The target is a protein from Undibacterium annotated as an antibiotic biosynthesis monooxygenase, shown here as a sequence that may cover only one domain.

Target sequence: MFASGYYMTAELRIKDETRVDETLAALLKLASITRTEPGCRLFMLHQDVIDKQHLFLWEGWDNESALATHLAAPHTQTYFALDLTEVLLNVGTAALL

The binder is an 86-residue helical minibinder.

Starting sequence: MSARELLERAERKFDEVRRRYREELGGSGSDEPAYYLIMSQLSQVEARLRRAARLVDDDDVRAALDAAEGRAERFSDEIERRRREQ

Co-folded model of the target and the binder:
């Protein structure tokens, strides 16, 4: 088992170019709440400097159980229900120490 | 890593996810954290297979990658349907 937690990298695409600002606001709200979760080590949203609809999400969790709790959380489910982004990549990674 | 090796590893991960689904959700689907984790893991398998298929030149390997993605997608669709019916 990898000892340094469970990390996720996601690439997202904002579905509607006319709703970029709305989508960023929703994701920043999700990120701010997510960082208060006890098992969250990292939750960072980055935007591609050229393609403004292309986003990167960098996540760190204590373990898979913490990630599972986050995925089921009301704030996460509320964001999913808005249907504002498409997941282009979702990959679990291990920190190399 | 070759596309064939990635296909093999992705299929092993898919098998692990299917086993986890049966063990943790056993036909219930009421454990929300476990359900969403399973869906995330299936998404990871699908995304890797899809990206690999876009990059490979070999038509037979591309077809195998597409087929593997399709199997994972159909499984996630079935799980989602079962959850809705509860």
């Amino acid at each position: 088992m990898f000892a340094s937690g469970y990390y996720m990298t996601a690439e997202l695409r904002i579905k509607d170019e006319t709703r970029v600002d709305e989508t960023l606001a929703a994701l920043l709200k999700l990120a701010s709440i997510t960082r208060t979760e006890p098992g969250c080590r990292l939750f960072m949203l980055h935007q591609d400097v050229i393609d403004k609809q292309h986003l990167f999400l960098w996540e760190g969790w204590d373990n898979e159980s913490a990630l599972a709790t986050h995925l089921a959380a009301p704030h996460t489910q509320t964001y999913f229900a808005l249907d504002l982004t498409e997941v282009l990549l979702n990959v679990g990674t291990a920190a190399l120490l | 890593m070759s596309a064939r090796e990635l296909l093999e590893r992705a299929e092993r991960k898919f098998d692990e996810v299917r086993r986890r689904y049966r063990e943790e959700l056993g036909g219930s689907g009421s454990d929300e954290p476990a359900y969403y984790l399973i869906m995330s893991q299936l998404s990871q398998v699908e995304a890797r297979l899809r990206r690999a298929a876009r990059l490979v030149d070999d038509d037979d390997v591309r077809a195998a990658l597409d087929a593997a993605e399709g199997r994972a997608e159909r499984f996630s669709d079935e799980i989602e349907r079962r959850r809705r019916e509860q």

The site on the target has a helical side (Glu64, Leu67, Ala68, Thr69, Leu71, Ala72 and Gln77) and a side made of strands (Tyr6, Met8, Glu11 and Val87 through Gly92). The binder lays its second helix across both. All structures here are computed, and so is every verdict on whether a swap strengthens binding, weakens it or leaves it alone; nothing is measured.

## Round 1: position 41

What does Q41E, in the binder's second helix, do to binding?

It is predicted to diminish binding. The binder's Gln41 hydrogen-bonds to the target's Glu64, whereas the variant cannot be placed reliably on the target. A likely reason is that glutamate gives up the amide's hydrogen-bond donor and sets one negative charge against another. Gln41 stays.

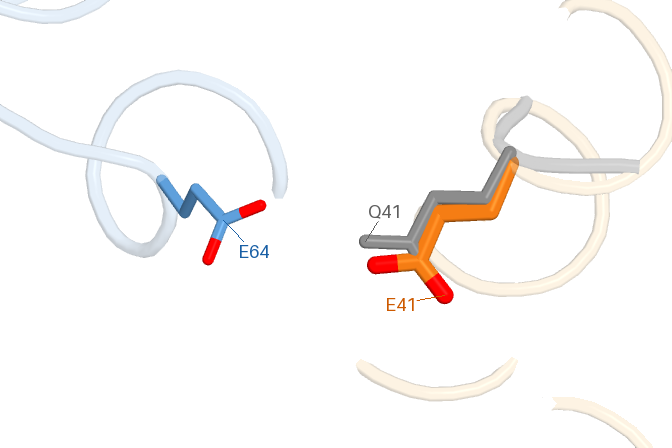
Q41E beside the target's Glu64, with the old side chain in gray, the new one in orange and target residues in blue. Only one of the repeated predictions is pictured each time, with dashes for its possible hydrogen bonds; the discussion ignores those that don't recur across predictions.

## Round 2: position 20

How does R20M, in the first helix, compare with the starting design?

It scores below it and is dropped. The binder's Arg20 only grazes the target's Glu64, yet with methionine the modelled complex becomes uncertain. A positive charge near that carboxylate may matter more than so light a touch suggests.

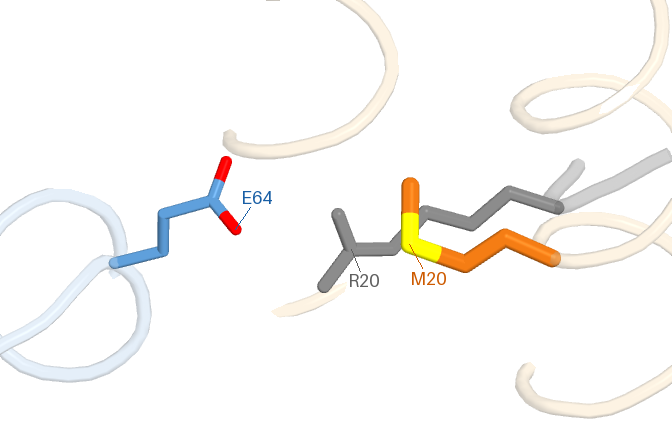
R20M near the target's Glu64.

## Round 3: positions 37 and 40

What follows from making L37R/S40L in the second helix?

The pair gives a predicted loss and is not kept. The binder's Leu37 rests against the target's Leu67 and Ala68, and its Ser40 hydrogen-bonds to the target's Asn90. The variant has no dependable binding arrangement. Arginine brings charge to a nonpolar patch and leucine removes a hydroxyl from a polar partner, so either could be responsible.

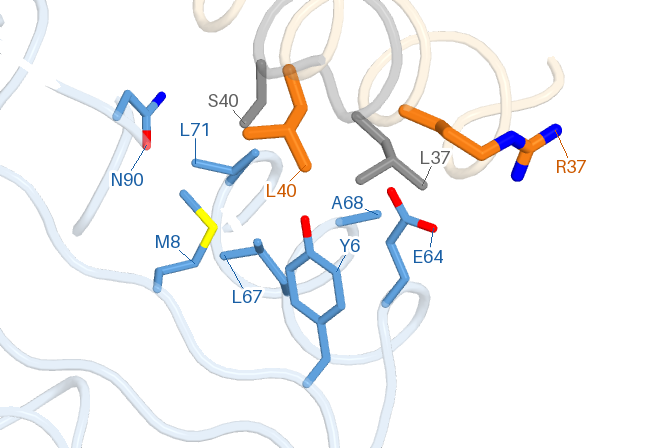
L37R/S40L among target residues including Leu67, Ala68 and Asn90.

## Round 4: position 36

Is Y36K, also in the second helix, expected to help or hurt?

It is expected to hurt, so Tyr36 remains. This binder tyrosine lies against the target's Leu71, Ala72 and Gln77 and also hydrogen-bonds to Gln77. With lysine, no trustworthy complex emerges. A thin, flexible, charged chain probably cannot replace a broad ring with a polar tip.

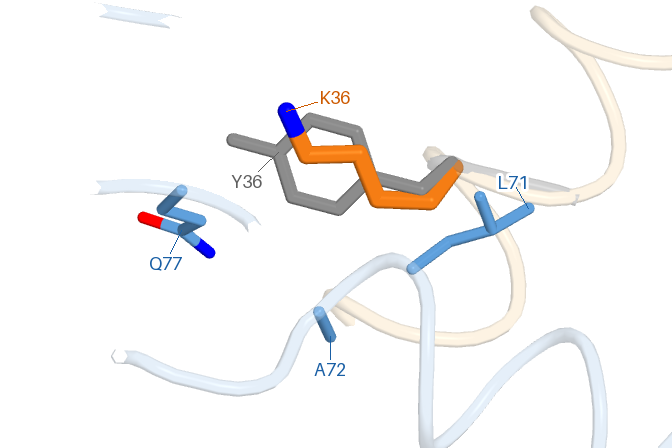
Y36K with the target's Leu71, Ala72 and Gln77.

## Round 5: position 44

How does the design fare with Q44E, midway along the second helix?

This swap is predicted to boost binding, and the variant becomes the best design so far. The binder's Gln44 touches the target's Met8, Asn90 and Val91 and hydrogen-bonds to the backbone of Gly92. Glu44 gives up Met8 but keeps the rest, while the binder's Leu37 gains contact with the target's Glu64. A carboxylate is a strong acceptor for a backbone NH, which may explain the result.

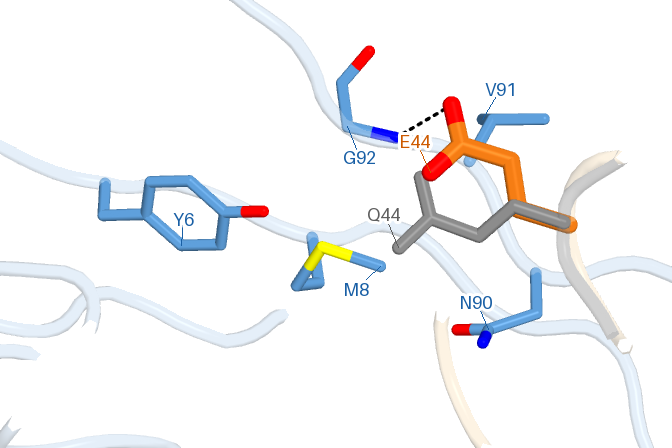
Q44E with the target's Met8, Asn90, Val91 and Gly92.

## Round 6: position 34

What is the effect of A34L, near the start of the second helix?

The variant is a better predicted binder, and Leu34 is carried forward alongside Glu44. Neither alanine nor leucine stays in touch with the target, so contacts do not explain the gain. The larger side chain might help the binder hold its own shape.

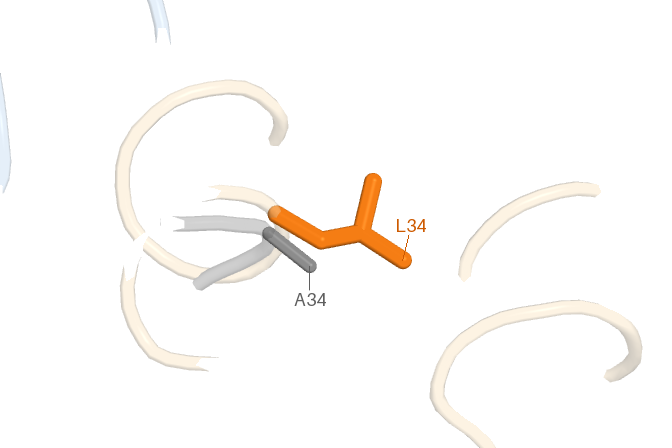
A34L, with no target residue close enough to draw.

## Round 7: positions 37 and 51

Where does L37I/R51H, both in the second helix, leave the design?

It scores far below the best design so far and is discarded. The binder's Leu37 sits against the target's Glu64, Leu67 and Ala68, while its Arg51 forms a salt bridge with Glu11 and leans on Leu89. The variant cannot be positioned with confidence. Isoleucine branches closer to the backbone, and histidine is shorter than arginine and mostly neutral. Either could spoil the fit, and their effects cannot be separated.

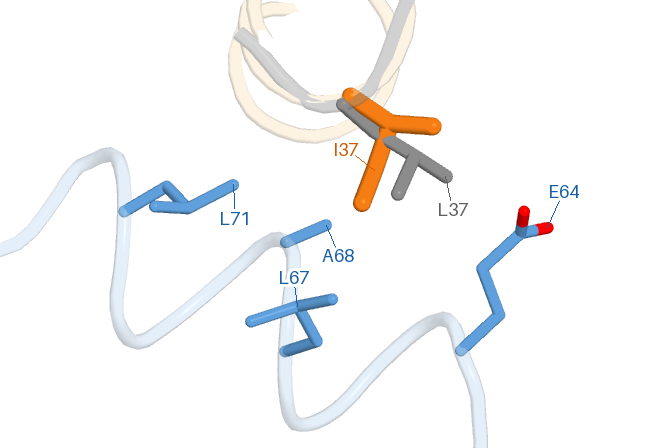
L37I with the target's Glu64, Leu67, Ala68 and Leu71.

## Round 8: position 48

What happens with R48Y, on the part of the second helix facing the strands?

The result is a predicted loss, and Arg48 is retained. This binder arginine packs against the target's Val91, whereas tyrosine only brushes Leu89 and Val91.

Other contacts shift too. The binder's Ser43 gains a hydrogen bond to the target's Asn90, and its Arg50 gains a salt bridge with the target's Glu86 and a hydrogen bond to the Val87 backbone. However, the binder's Glu44 loses its bond to Gly92, and Arg51 its salt bridge with Glu11. The new links apparently do not make up for the old.

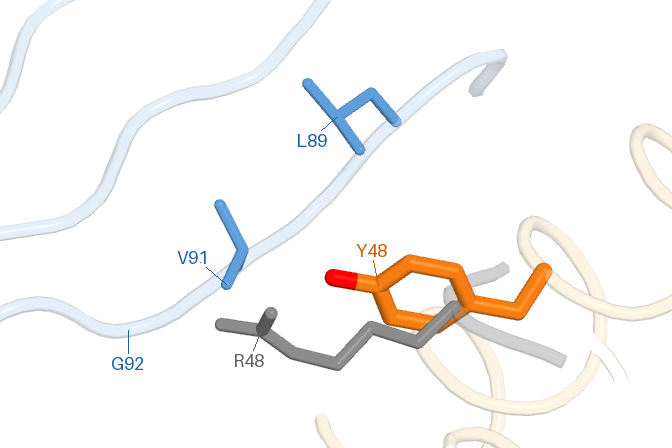
R48Y with the target's Leu89, Val91 and Gly92.

## Round 9: position 54

Does R54E, late in the second helix, alter predicted binding?

It makes little difference and is not adopted. Neither side chain has a lasting contact with the target. The binder's Arg51 stops packing against the target's Leu89 but keeps its salt bridge, suggesting that this packing is the less important of its roles.

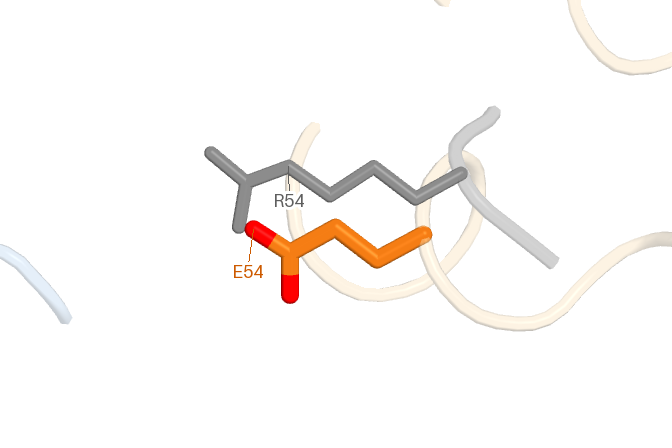
R54E, with no target residue within drawing range.

## Round 10: positions 34 and 51

How does L34I/R51F, again in the second helix, score?

It scores below the best design so far and is set aside. Binder position 34 stays clear of the target with either residue. Phe51 keeps neither Arg51's salt bridge with the target's Glu11 nor its contact with Leu89. That is a plausible cause, but isoleucine could also undo whatever Leu34 contributes.

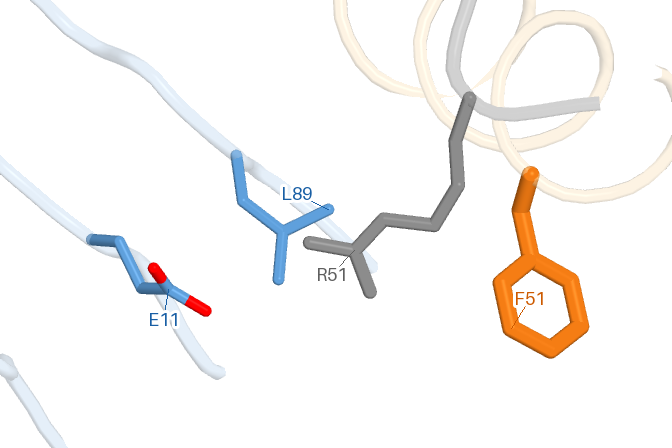
R51F with the target's Glu11 and Leu89.

## Round 11: position 20

What does R20M do in a binder that now carries Glu44 and Leu34?

It brings a large predicted loss, so Arg20 stays. In this design the binder's Arg20 forms a salt bridge with the target's Glu64. Uncharged methionine cannot, and the complex again becomes uncertain. The closer pairing may be why the swap costs more than in round 2.

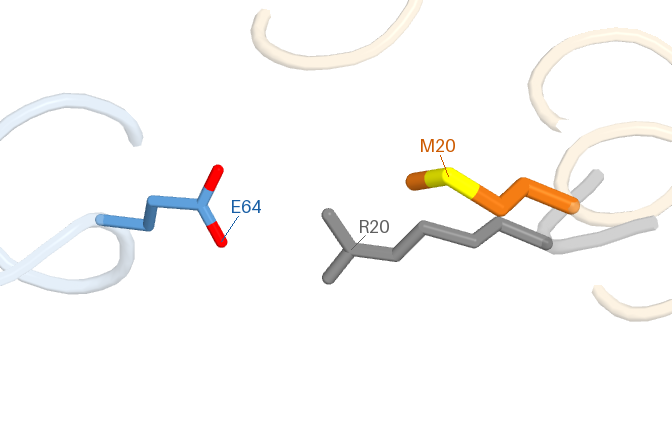
R20M alongside the target's Glu64.

## Round 12: position 40

What comes of S40N in the second helix?

It is expected to help, and Asn40 joins the best design so far. The binder's Ser40 hydrogen-bonds to the target's Asn90 through both side chain and backbone. Asparagine preserves this and also reaches the target's Leu71. It seems to fill more space while staying polar enough for Asn90, which the leucine of round 3 could not be.

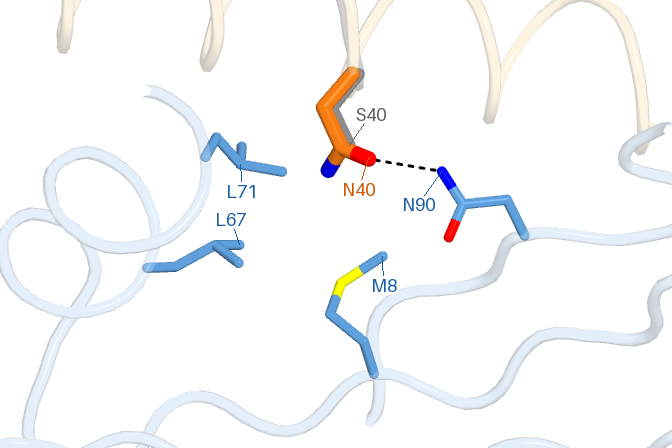
S40N with the target's Met8, Leu67, Leu71 and Asn90.

## Round 13: position 18

How does predicted binding respond to R18K in the first helix?

It stays about level, and Arg18 is kept. The swap preserves the positive charge, and neither residue engages the target.

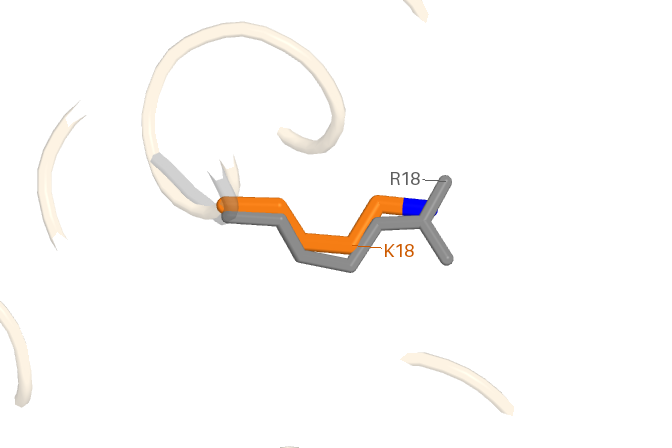
R18K, with no target residue near enough to show.

## Round 14: position 39

What about M39L, in the second helix?

The variant scores about the same and is not taken up. Although binder position 39 adjoins Asn40, neither methionine nor leucine there holds a contact with the target, and both are nonpolar and suit a helix.

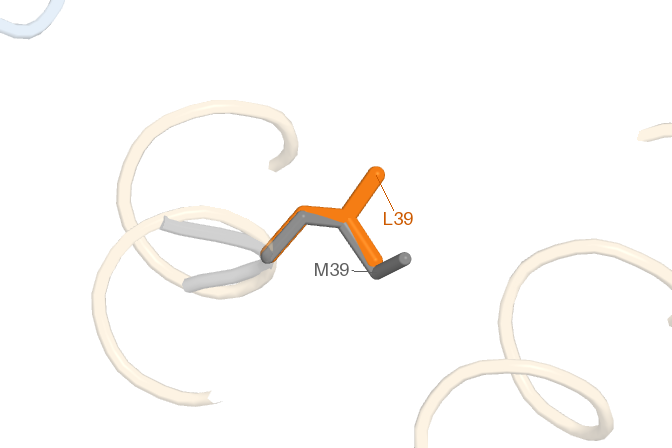
M39L, with no target residue close enough to appear.

## Round 15: positions 10 and 59

What does A10L/D59P, in the first and third helices, bring?

It brings a predicted gain, and both swaps are carried forward. Neither position touches the target consistently before or after, and the binder's Asn40 even loses its backbone hydrogen bond to the target's Asn90, so contacts do not account for the result. Leucine might improve internal packing, and proline can steady the start of a helix, but neither can be credited alone.

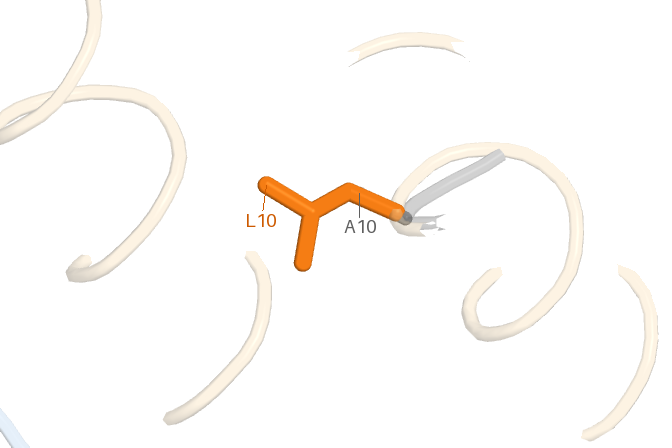
A10L, with no target residue in range.

## Round 16: position 28

Does S28T, at the end of the first helix, shift the prediction?

Predicted binding is essentially unchanged, so Ser28 stays. Both side chains are small, carry a hydroxyl and make no sustained contact with the target.

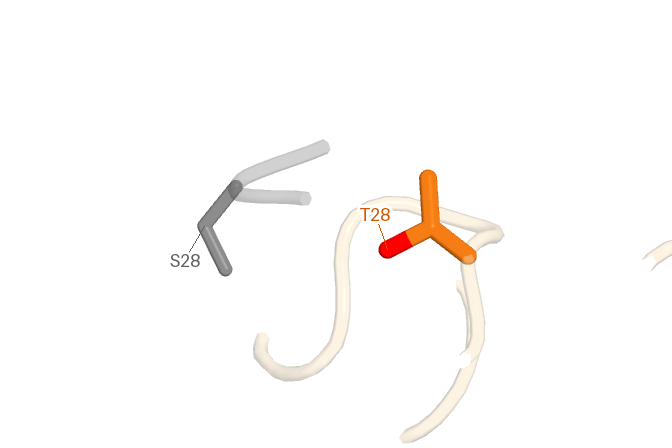
S28T, with the old binder laid onto the new pose and no target residue near enough to draw.

## Round 17: positions 29 and 54

How does G29S/R54E, in a loop and the second helix, compare?

It scores level with the best design so far and is not kept. Both binder positions remain off the interface, and the result agrees with R54E alone in round 9.

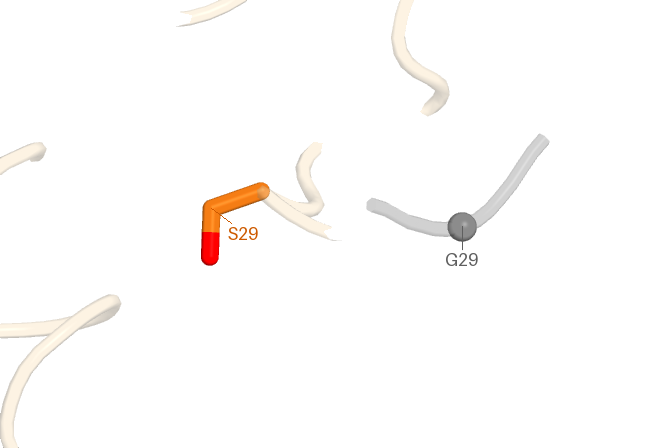
G29S, with the old binder overlaid on the new pose and no target residue close enough to show.

## Round 18: position 86

What does Q86E do at the binder's C-terminus?

It leaves predicted binding much as it is and is not adopted. Unlike the same substitution at positions 41 and 44, this one has no steady partner on the target, so the added charge probably goes unnoticed.

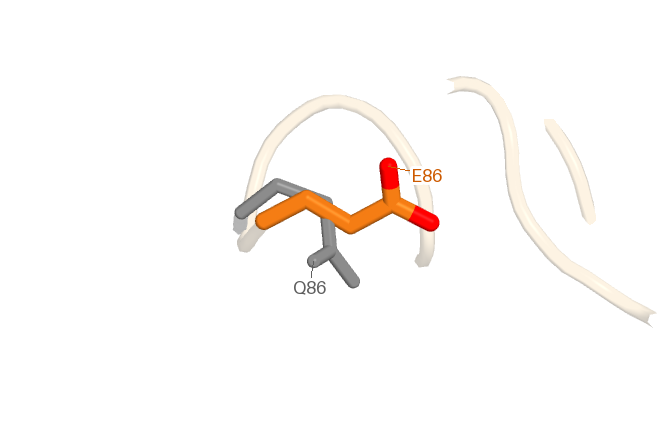
Q86E in the binder, with no target residue within drawing range.

## Round 19: position 18

How does R18K fare with Leu10 and Pro59 present?

Predicted binding again holds steady, and Arg18 remains. Neither arginine nor lysine at this binder position settles against the target.

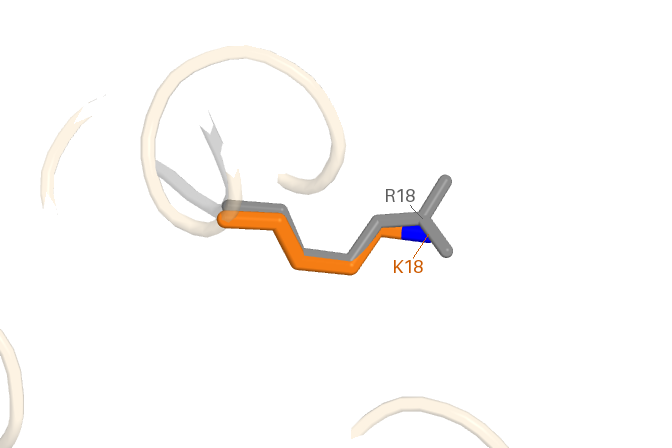
R18K, with no target residue close enough to draw.

## What the predictions favor

The best design overall comes from round 15 and carries A10L/A34L/S40N/Q44E/D59P. It is a far better predicted binder than the starting design, and its interface is modelled with confidence.

Final sequence: MSARELLERLERKFDEVRRRYREELGGSGSDEPLYYLIMNQLSEVEARLRRAARLVDDPDVRAALDAAEGRAERFSDEIERRRREQ

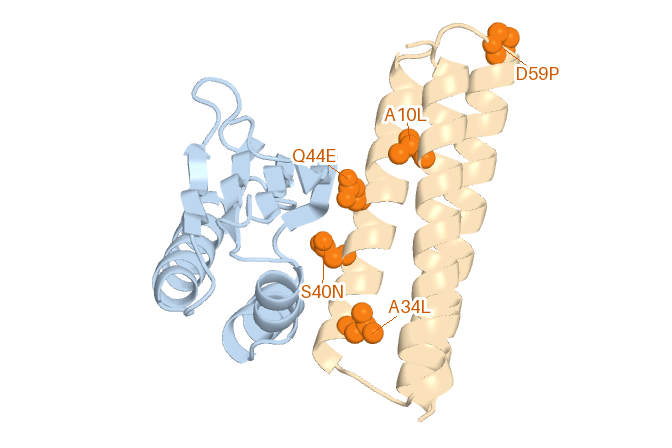
The whole final complex, with the target in pale blue, the binder in pale orange and side chains that differ from the start as orange spheres.

On the target's helical side, the predictions favor a ring with a polar tip at binder position 36, where tyrosine meets Leu71, Ala72 and Gln77. Nonpolar Leu37 and the untested Pro33 of the binder cover the target's Leu67, Ala68 and Ala72. The target's Glu64 is best served by a positive arginine at binder position 20 and a hydrogen-bond donor, glutamine, at 41.

Along the strands, they favor asparagine at binder position 40 for the target's Asn90 and Leu71, and glutamate at 44 for the Gly92 backbone. The binder's Arg48 and the untested Ala47 lie against the target's Val91 and Leu89, respectively, and its Arg51 pairs with Glu11. Away from the interface, Leu34 and the Leu10/Pro59 pair are favored for reasons the contacts do not reveal.

The predictions argue against an acid at binder position 41, methionine at 20, lysine at 36 and tyrosine at 48. Replacing Leu37 or Arg51 also looks risky, although each was only changed together with another residue.